Student: I'd like to learn what makes a nanobody suit the bacterial phosphocarrier protein HPr, which passes phosphate along in bacterial sugar uptake. Here are the two chains, each numbered straight through from its first residue.
Target, HPr: MTRKPHAQQPANGHAVVKDLTIVNRFGIHARPAALFVRTASQFACDIEVEKNGSTVSAKSIMGLLTLEGSQGSVIRIRARGADAKEAVAALQELIEKKFYED
Starting nanobody: QVQLVESGGGLVQAGGSLRLSCAASGSTISGPFDGWYRQAPGKQRELVAAIIEDEFTFYADSVKGRFTLSRDNAKNTVYLQMNSLKPEDTAVYYCNVDDRPDYWGQGTQVTVSS

Folding the sequences together gives this model.
Amino acid sequence: MTRKPHAQQPANGHAVVKDLTIVNRFGIHARPAALFVRTASQFACDIEVEKNGSTVSAKSIMGLLTLEGSQGSVIRIRARGADAKEAVAALQELIEKKFYED
Amino acid sequence: QVQLVESGGGLVQAGGSLRLSCAASGSTISGPFDGWYRQAPGKQRELVAAIIEDEFTFYADSVKGRFTLSRDNAKNTVYLQMNSLKPEDTAVYYCNVDDRPDYWGQGTQVTVSS
């Protein structure tokens, strides 16, 4: 197998991945989706959210709404970039606080 | 409990304009969500425009540059200015101020003829 070395690849290609359970009563409707996007948009990294084989940008309200992230659903957050760890931590906290809906 | 009255819909030719109003009572419109959804026949309700947390304004891609969301806190009213209307904008338009997925008013019909 011939692979070219890529000196920048470890920092740029490194993904932070976290599976999180949606815990707020109404799940990801428009307000939680907007808060998710606002939080994700504070970070420069690429952030994707996956559920049941569908992947959308964490920076797209319409994308997040299409996932139909109901209470009890597991979503996978995948972030790539220098601030990816911080981004995932911030999004995890938002979900754990139930999007401030209780 | 919040009560919402949508108005301002009607029949308009393509390229025309309408201004929808949502008068709220029982709550302020400067809460965590003030927005408009629409539902075309045979389709699911979709988010059109919203002000979230008094700072984050969203517009659906299909309406960006044509629709403008605004509000008048003194009148406790949210407005949707719809310009350059297209037949695909035909729908019942609903406002929502608490973003409760199970909480909808009667809506106001917008029909855009070609």
How does the starting design sit on the target?

Tutor: The prediction can't say. It settles on no dependable arrangement, so no contact can be named yet. This design is the first reference, and each trial is compared with the reference of the moment. Nothing here comes from the bench: the structures are computed, and each effect is called from a prediction model's own judgement of the interface. Whether any of these designs really binds is unknown.

Student: Trial 1 is R100Y, in CDR3, the third binding loop. A long, positively charged side chain becomes an aromatic one. What happens?

Tutor: Predicted binding is weaker, so Arg100 stays. Tyrosine gives up the positive charge and brings a ring with a hydroxyl group. Neither version has a trustworthy pose, so there are no contacts to explain the drop.

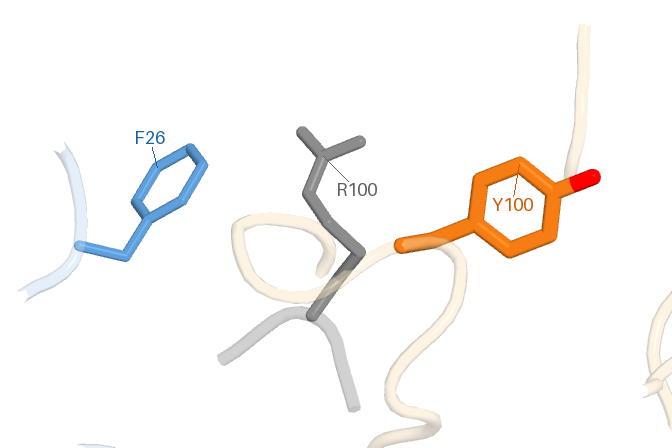
Close-up of R100Y, with the old side chain in gray, the new one in orange and the target's Phe26 in blue. Here and below, any dashes link polar atoms that lie close in one sampled model; a bond that most other predictions lack is treated as absent in the text.

Student: Trial 2 puts a different residue at the same place: R100Q. Glutamine is polar and fairly long, but uncharged. Does that suit the site?

Tutor: Predicted affinity falls here too, and the reference is unchanged. Both substitutions at position 100 remove the positive charge, which may matter. With the binder's placement still unresolved, the model doesn't show what Arg100 would be touching.

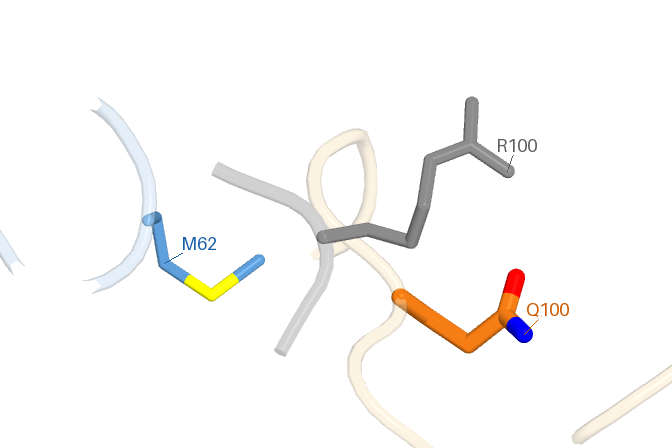
Close-up of R100Q, with the old binder laid onto the new pose and the target's Met62 drawn.

Student: Trial 3 moves to CDR2, the second loop, with E53L. An acid gives way to a greasy side chain of similar size. What is the effect?

Tutor: It is predicted to weaken binding, and Glu53 is kept. Leucine can't form a salt bridge or accept a hydrogen bond through its side chain, as glutamate can. Whether that is the cause can't be read from the structures, because neither one is placed with confidence.

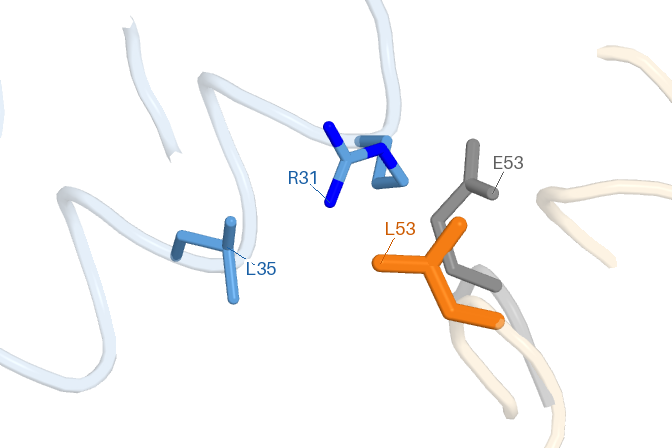
Close-up of E53L, with the old binder laid onto the new pose and the target's Arg31 and Leu35 drawn.

Student: Trial 4 is in CDR1, the first loop: P32R. A rigid, uncharged proline becomes a long, positively charged arginine. How does it do?

Tutor: This substitution is predicted to strengthen binding, and P32R is carried forward in the new reference. Pro32 had no dependable contacts to compare. Arg32 lies against the target's Arg31, and its side chain hydrogen-bonds to the backbone of the target's Tyr100. Two positive charges close together should be a cost, so the likely benefit is the arginine's reach and its hydrogen bond.

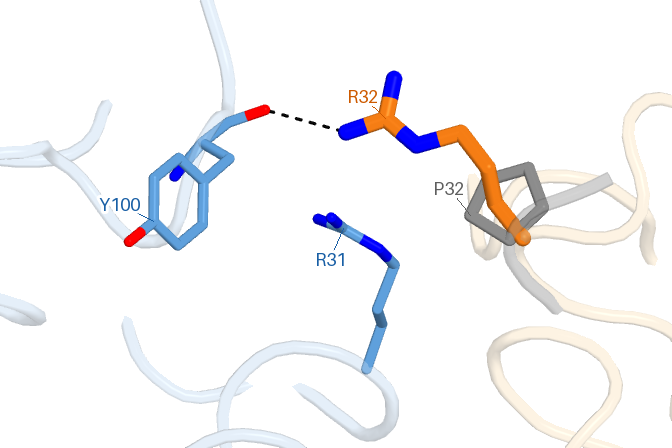
Close-up of P32R, with the target's Arg31 and Tyr100 drawn.

Student: Trial 5 returns to CDR3 with D99I, an acid replaced by a branched hydrophobic residue. What was Asp99 doing, and can isoleucine take over?

Tutor: Predicted binding is far weaker, and Asp99 stays. In the reference, its side chain hydrogen-bonds to the target's His29 and to the backbone of Ala30 and Arg31, while also resting against His29 and Arg31. With isoleucine, the model no longer finds a dependable pose. The probable reason is that a hydrocarbon side chain can make none of those hydrogen bonds.

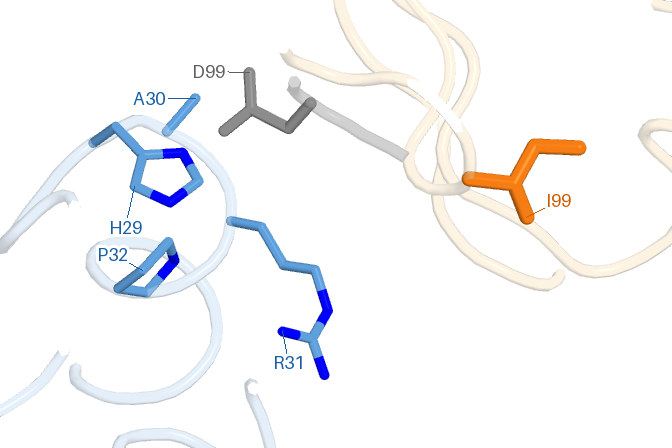
Close-up of D99I, with the variant laid onto the earlier design's pose and the target's His29, Ala30, Arg31 and Pro32 drawn.

Student: Trial 6 combines four substitutions: I52Q, E53M and F58L in CDR2, and P101I in CDR3. What do those residues touch, and how does the set fare?

Tutor: Predicted affinity falls sharply, and none of the four is kept. In the reference, Ile52 sits against the target's Ala34. Glu53 forms a salt bridge with Arg31 and touches Leu35, Phe58 covers Ile61 and Met62, and the binder's Pro101 meets Phe26 and His29. The variant has no reliable pose. Losing the acid at 53 and the greasy side chain at 52 could both hurt, but the trial can't separate the four.

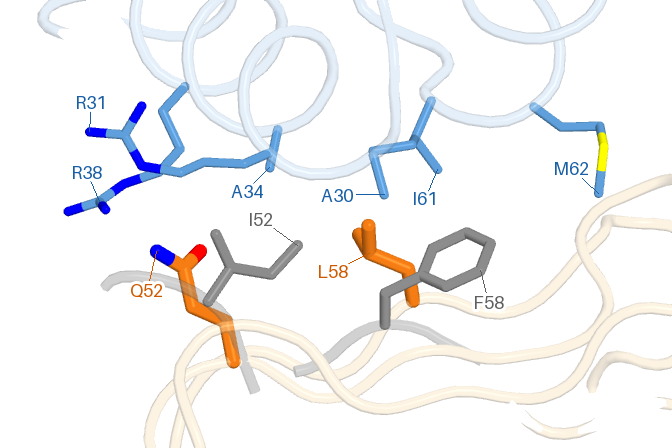
Close-up of I52Q and F58L, with the target's Ala30, Arg31, Ala34, Arg38, Ile61 and Met62 drawn.

Student: Trial 7 tests the arginine now in CDR1: R32Q. Glutamine could still hydrogen-bond. Is that enough?

Tutor: It isn't, by this prediction: binding is weaker, and Arg32 remains. Arg32 had its contact with the target's Arg31 and its hydrogen bond to the backbone of the target's Tyr100. With glutamine the placement becomes uncertain, so neither can be traced. Glutamine's shorter reach is a plausible reason.

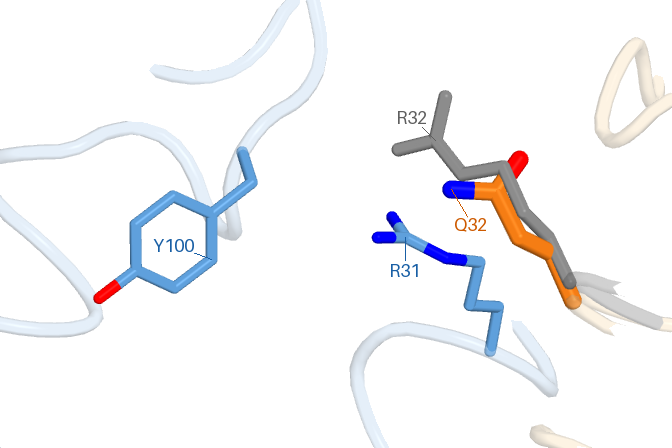
Close-up of R32Q, with the target's Arg31 and Tyr100 drawn.

Student: Trial 8 is F58V in CDR2. A large aromatic ring shrinks to a small branched side chain. Does the interface miss the ring?

Tutor: Apparently not: predicted binding is stronger, and F58V joins P32R in the reference. Phe58 covered the target's Ile61 and Met62, whereas Val58 keeps only Ile61. Elsewhere, the binder's Glu53 gains a salt bridge with the target's Arg38. Perhaps the smaller residue lets the loop settle in a way that favors that charge pair.

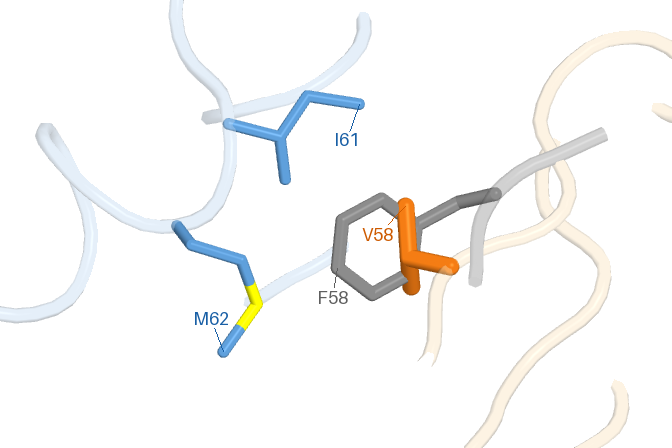
Close-up of F58V, with the target's Ile61 and Met62 drawn.

Student: Trial 9 is R32T, back in CDR1. Threonine is short, polar and uncharged. What does it do in place of arginine?

Tutor: Predicted affinity falls, and Arg32 is retained. Arginine lay beside the target's Arg31, while threonine makes no lasting contact with the target. In CDR2, Ile52 swaps its contact with Arg31 for one with Ile61, and Glu53 loses Leu35. Threonine is probably just too short to reach across.

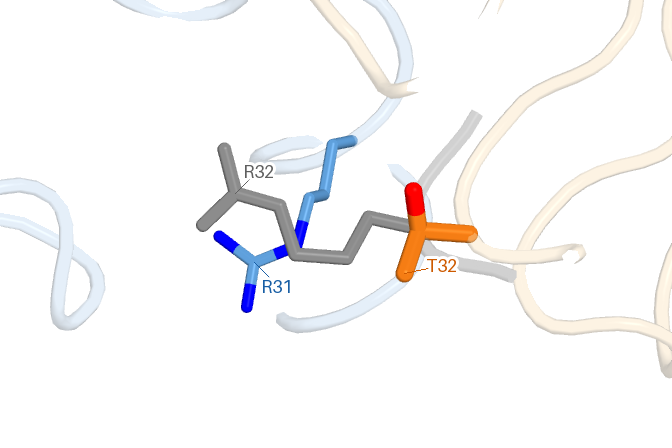
Close-up of R32T, with the target's Arg31 drawn.

Student: Trial 10 is I52L in CDR2. Both residues are hydrophobic and the same size, and only the branching differs. Can that matter?

Tutor: A great deal, it seems: predicted binding is much stronger, and I52L enters the reference. The whole pose shifts. Ile52 touched the target's Ala30, Arg31 and Ala34, while Leu52 touches Ala34, Leu35 and Arg38. The binder's Phe33 now meets Arg31 and Ala34, and Leu47 reaches Ile61. The move has a price, as Glu53 loses its salt bridge with Arg31 and Glu55 loses one with Arg38. A likely reading is that leucine's different shape allows a greasier, closer fit.

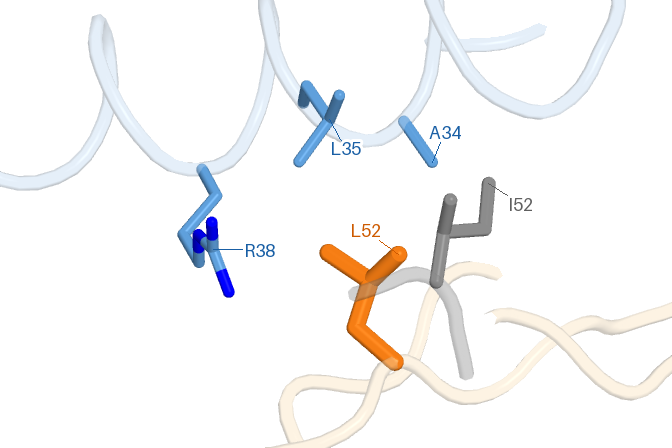
Close-up of I52L, with the old binder laid onto the new pose and the target's Ala34, Leu35 and Arg38 drawn.

Student: Trial 11 has four substitutions: D34V in CDR1, F56Y in CDR2, and D99E and D102E in CDR3. How does the group do?

Tutor: Together they are predicted to strengthen binding, and all four are carried forward. Positions 34 and 102 of the binder have no steady contact before or after. Tyr56 keeps Phe56's contact with the target's Arg38 but gives up Val37. Asp99 had been beside Arg31, uncomfortably near the target's Glu101. Glu99 instead hydrogen-bonds to His29 and to the backbone of Ala30 and Arg31. Glu53 regains its salt bridge with Arg31, and Asp61 gains a hydrogen bond to Ser60, though Arg32 loses its contact with Arg31. The longer acid at 99 may well contribute, but this trial alone can't assign the credit.

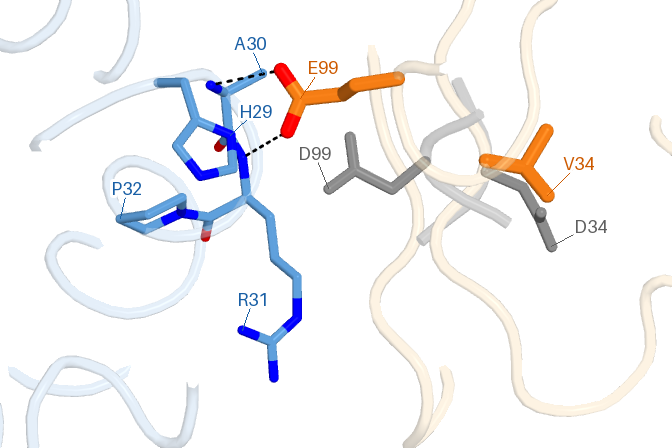
Close-up of D99E and D34V, with the old binder laid onto the new pose and the target's His29, Ala30, Arg31 and Pro32 drawn.

Student: Trial 12 makes four conservative swaps: L52I, E53D and Y56F in CDR2, and E99D in CDR3. Is the interface tolerant of them?

Tutor: Not as a set: predicted binding is weaker, and the reference stands. Ile52 loses the target's Arg38. Asp53 pairs with Arg38 instead of Arg31, while the binder's Asp54 loses its own salt bridge with Arg38. Phe56 regains Val37, and Asp99 no longer hydrogen-bonds to the backbone of Arg31. Shorter acids may be reaching less well, but the four effects are tangled together.

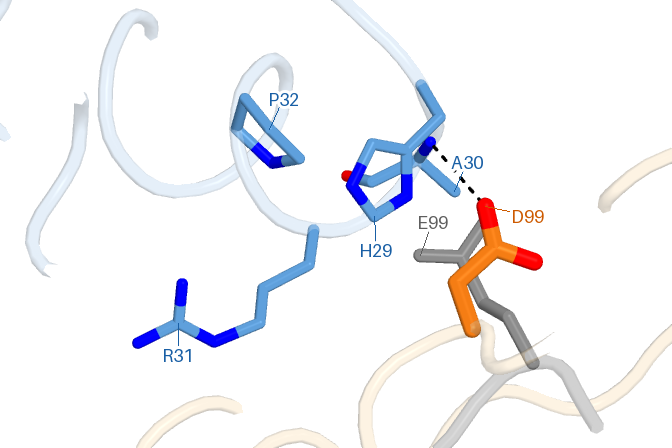
Close-up of E99D, with the target's His29, Ala30, Arg31 and Pro32 drawn.

Student: Trial 13 is V58Y in CDR2, which restores an aromatic ring where valine now sits. Is there room for it?

Tutor: Probably not: predicted affinity falls steeply, and Val58 stays. Valine nestles against the target's Ala34, Val37 and Ile61, and tyrosine keeps only Ile61. Nearby, the binder's Ala60 loses Met62 and Asp61 loses its hydrogen bond to Ser60. The ring's bulk is the likely culprit, which agrees with the earlier gain from F58V.

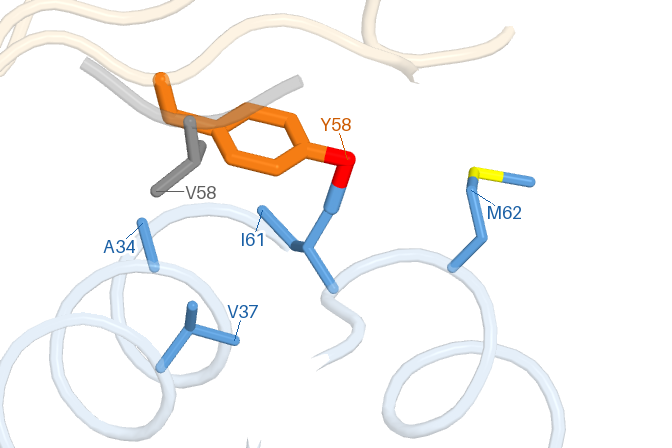
Close-up of V58Y, with the target's Ala34, Val37, Ile61 and Met62 drawn.

Student: Trial 14 is E99D by itself, in CDR3. The charge is the same and the side chain is one carbon shorter. Does that carbon count?

Tutor: It does in the prediction: binding is weaker, and Glu99 is kept. Asp99 still hydrogen-bonds to the backbone of the target's Ala30 and Arg31, and still touches His29, but the hydrogen bond to His29 is gone. The shorter acid probably can't hold the full set of contacts in this pose. This also supports a share of trial 11's gain for D99E.

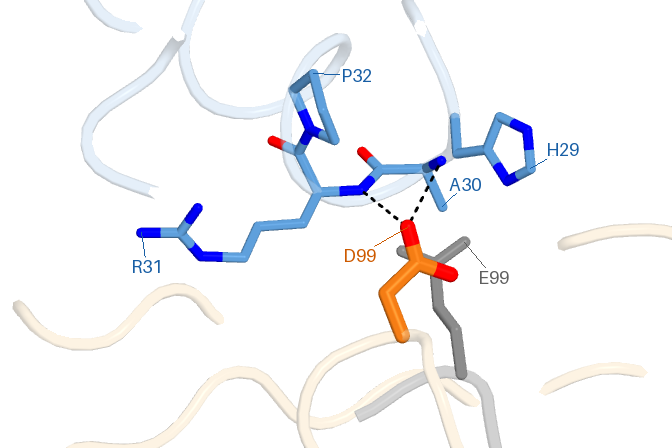
Close-up of E99D on its own, with the target's His29, Ala30, Arg31 and Pro32 drawn.

Student: Trial 15 changes F33N in CDR1 along with D54T, Y56H and V58I in CDR2. What is at stake, and what is the result?

Tutor: Predicted binding is far weaker, and all four are dropped. At stake are Phe33's contacts with the target's Ala30 and Arg31, Asp54's salt bridge with Arg38, Tyr56's contact with Arg38, and Val58's place against Ala34, Val37 and Ile61. No convincing pose survives. Losing an aromatic and an acid beside arginines could explain it, though no single change can be blamed.

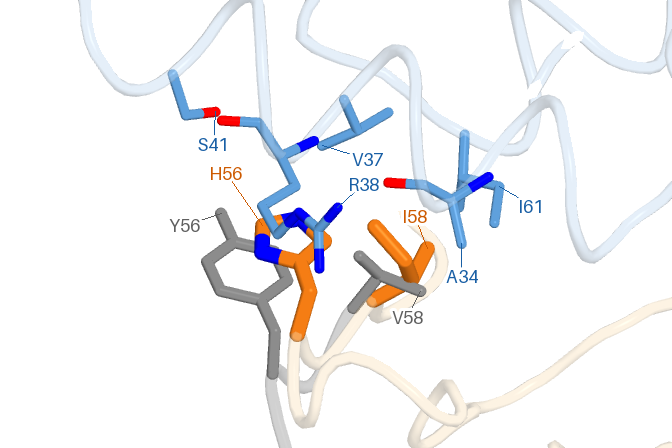
Close-up of V58I and Y56H, with the variant laid onto the earlier design's pose and the target's Ala34, Val37, Arg38, Ser41 and Ile61 drawn.

Student: Trial 16 spans all three loops: F33H in CDR1, L52F and Y56D in CDR2, and E99S in CDR3. How does that combination fare?

Tutor: It is predicted to weaken binding severely, and the reference is unchanged. The set replaces Phe33, the Leu52 that touches the target's Ala34, Leu35 and Arg38, the Tyr56 beside Arg38, and the Glu99 that hydrogen-bonds around His29. The model can't place the result. Serine is short and uncharged, so a poor stand-in for Glu99 is one plausible factor among four.

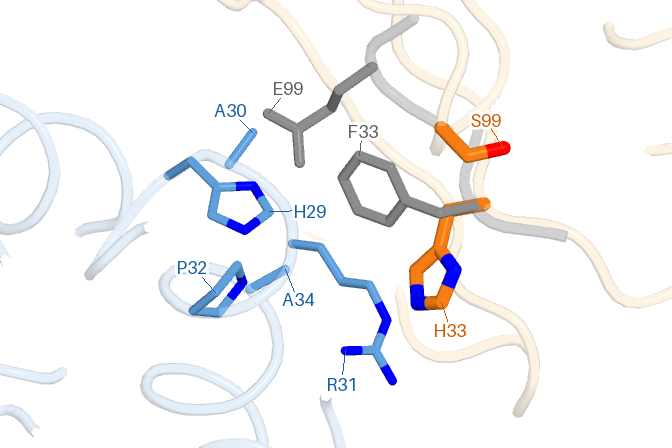
Close-up of E99S and F33H, with the variant laid onto the earlier design's pose and the target's His29, Ala30, Arg31, Pro32 and Ala34 drawn.

Student: Trial 17 is L52M in CDR2. Methionine is also hydrophobic, but unbranched and more flexible. Is it a fair substitute?

Tutor: Predicted affinity falls, so Leu52 stays. Yet Met52 touches the same three target residues, Ala34, Leu35 and Arg38. Phe33 even gains Ala34, while Glu53 no longer rests against Arg31. These contacts don't clearly account for the drop; methionine's extra flexibility may be part of it.

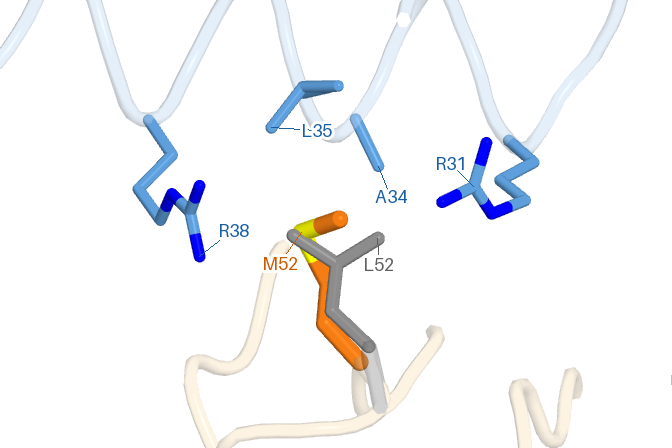
Close-up of L52M, with the target's Arg31, Ala34, Leu35 and Arg38 drawn.

Student: Trial 18 joins F33N in CDR1 to L52E, D54P and Y59F in CDR2. What comes of it?

Tutor: Predicted binding is far weaker, and none is adopted. Phe33, Leu52 and Asp54 all have the contacts already described, while Tyr59 only grazes the target's Ile61. Again no dependable pose remains. An acid at 52 would sit badly against Ala34 and Leu35, a likely contributor, but the four can't be told apart.

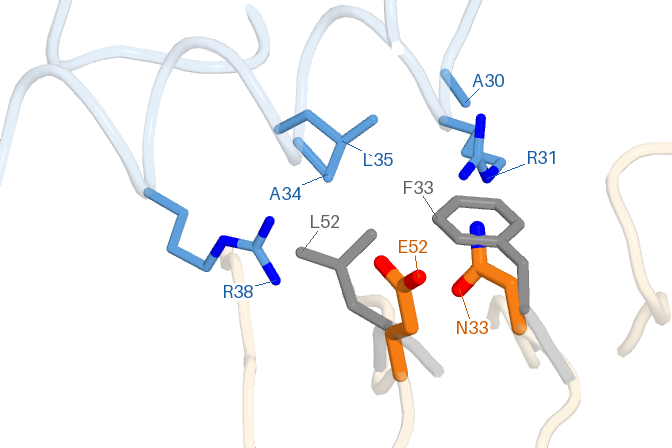
Close-up of L52E and F33N, with the variant laid onto the earlier design's pose and the target's Ala30, Arg31, Ala34, Leu35 and Arg38 drawn.

Student: So which design comes out on top, and what has it gained?

Tutor: The reference set in trial 11 does, carrying P32R, D34V, I52L, F56Y, F58V, D99E and D102E. Its predicted binding is far stronger than the starting design's, and its pose is now a confident one.
Overall best nanobody: QVQLVESGGGLVQAGGSLRLSCAASGSTISGRFVGWYRQAPGKQRELVAAILEDEYTVYADSVKGRFTLSRDNAKNTVYLQMNSLKPEDTAVYYCNVDERPEYWGQGTQVTVSS

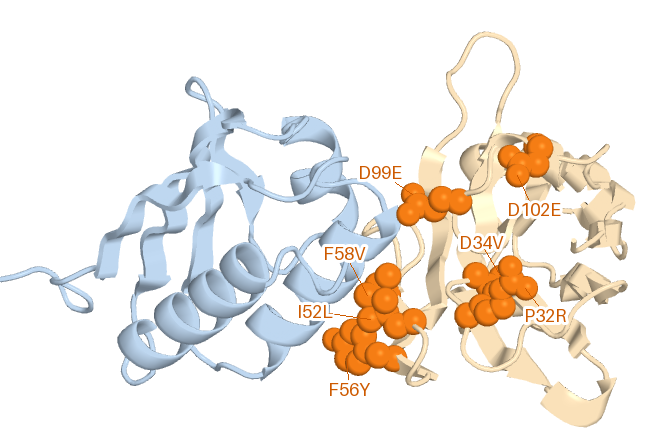
The whole final complex, with the target in pale blue, the binder in pale orange and the side chains that differ from the start as orange spheres.

Student: What, then, does this target want from a binder?

Tutor: The predictions favor a greasy center ringed by acids. The target offers a hydrophobic patch, Ala34, Leu35, Val37, Ile61, Met62 and Leu65, beside two positive residues, Arg31 and Arg38.

For the center, they favor leucine at 52, since isoleucine and methionine each do less well in single swaps. At 58 they favor compact valine over phenylalanine or tyrosine. Leu47 and Ala60 add contacts, but were never varied.

Around it, an acid long enough to reach His29 and the nearby backbone suits 99: aspartate alone costs some predicted affinity, and isoleucine much more. Glu53 and Asp54 pair with Arg31 and Arg38. Leucine at 53 is unfavorable, though without a clear pose, and 54 was changed only in groups. Aromatics at 33 and 56 lie against the arginines, but their value was never isolated either.

Arginine at 32 outdid proline, glutamine and threonine in earlier poses, yet it has no listed contact in the final one, so its present role is unclear. Arg100 is also favored, for reasons the contacts don't show.

What to avoid, then, is bulk at 58, a hydrophobic residue at 99, and trading away the acids that face Arg31 and Arg38. Polar or charged residues at 52 look risky too, though they were seen only in groups.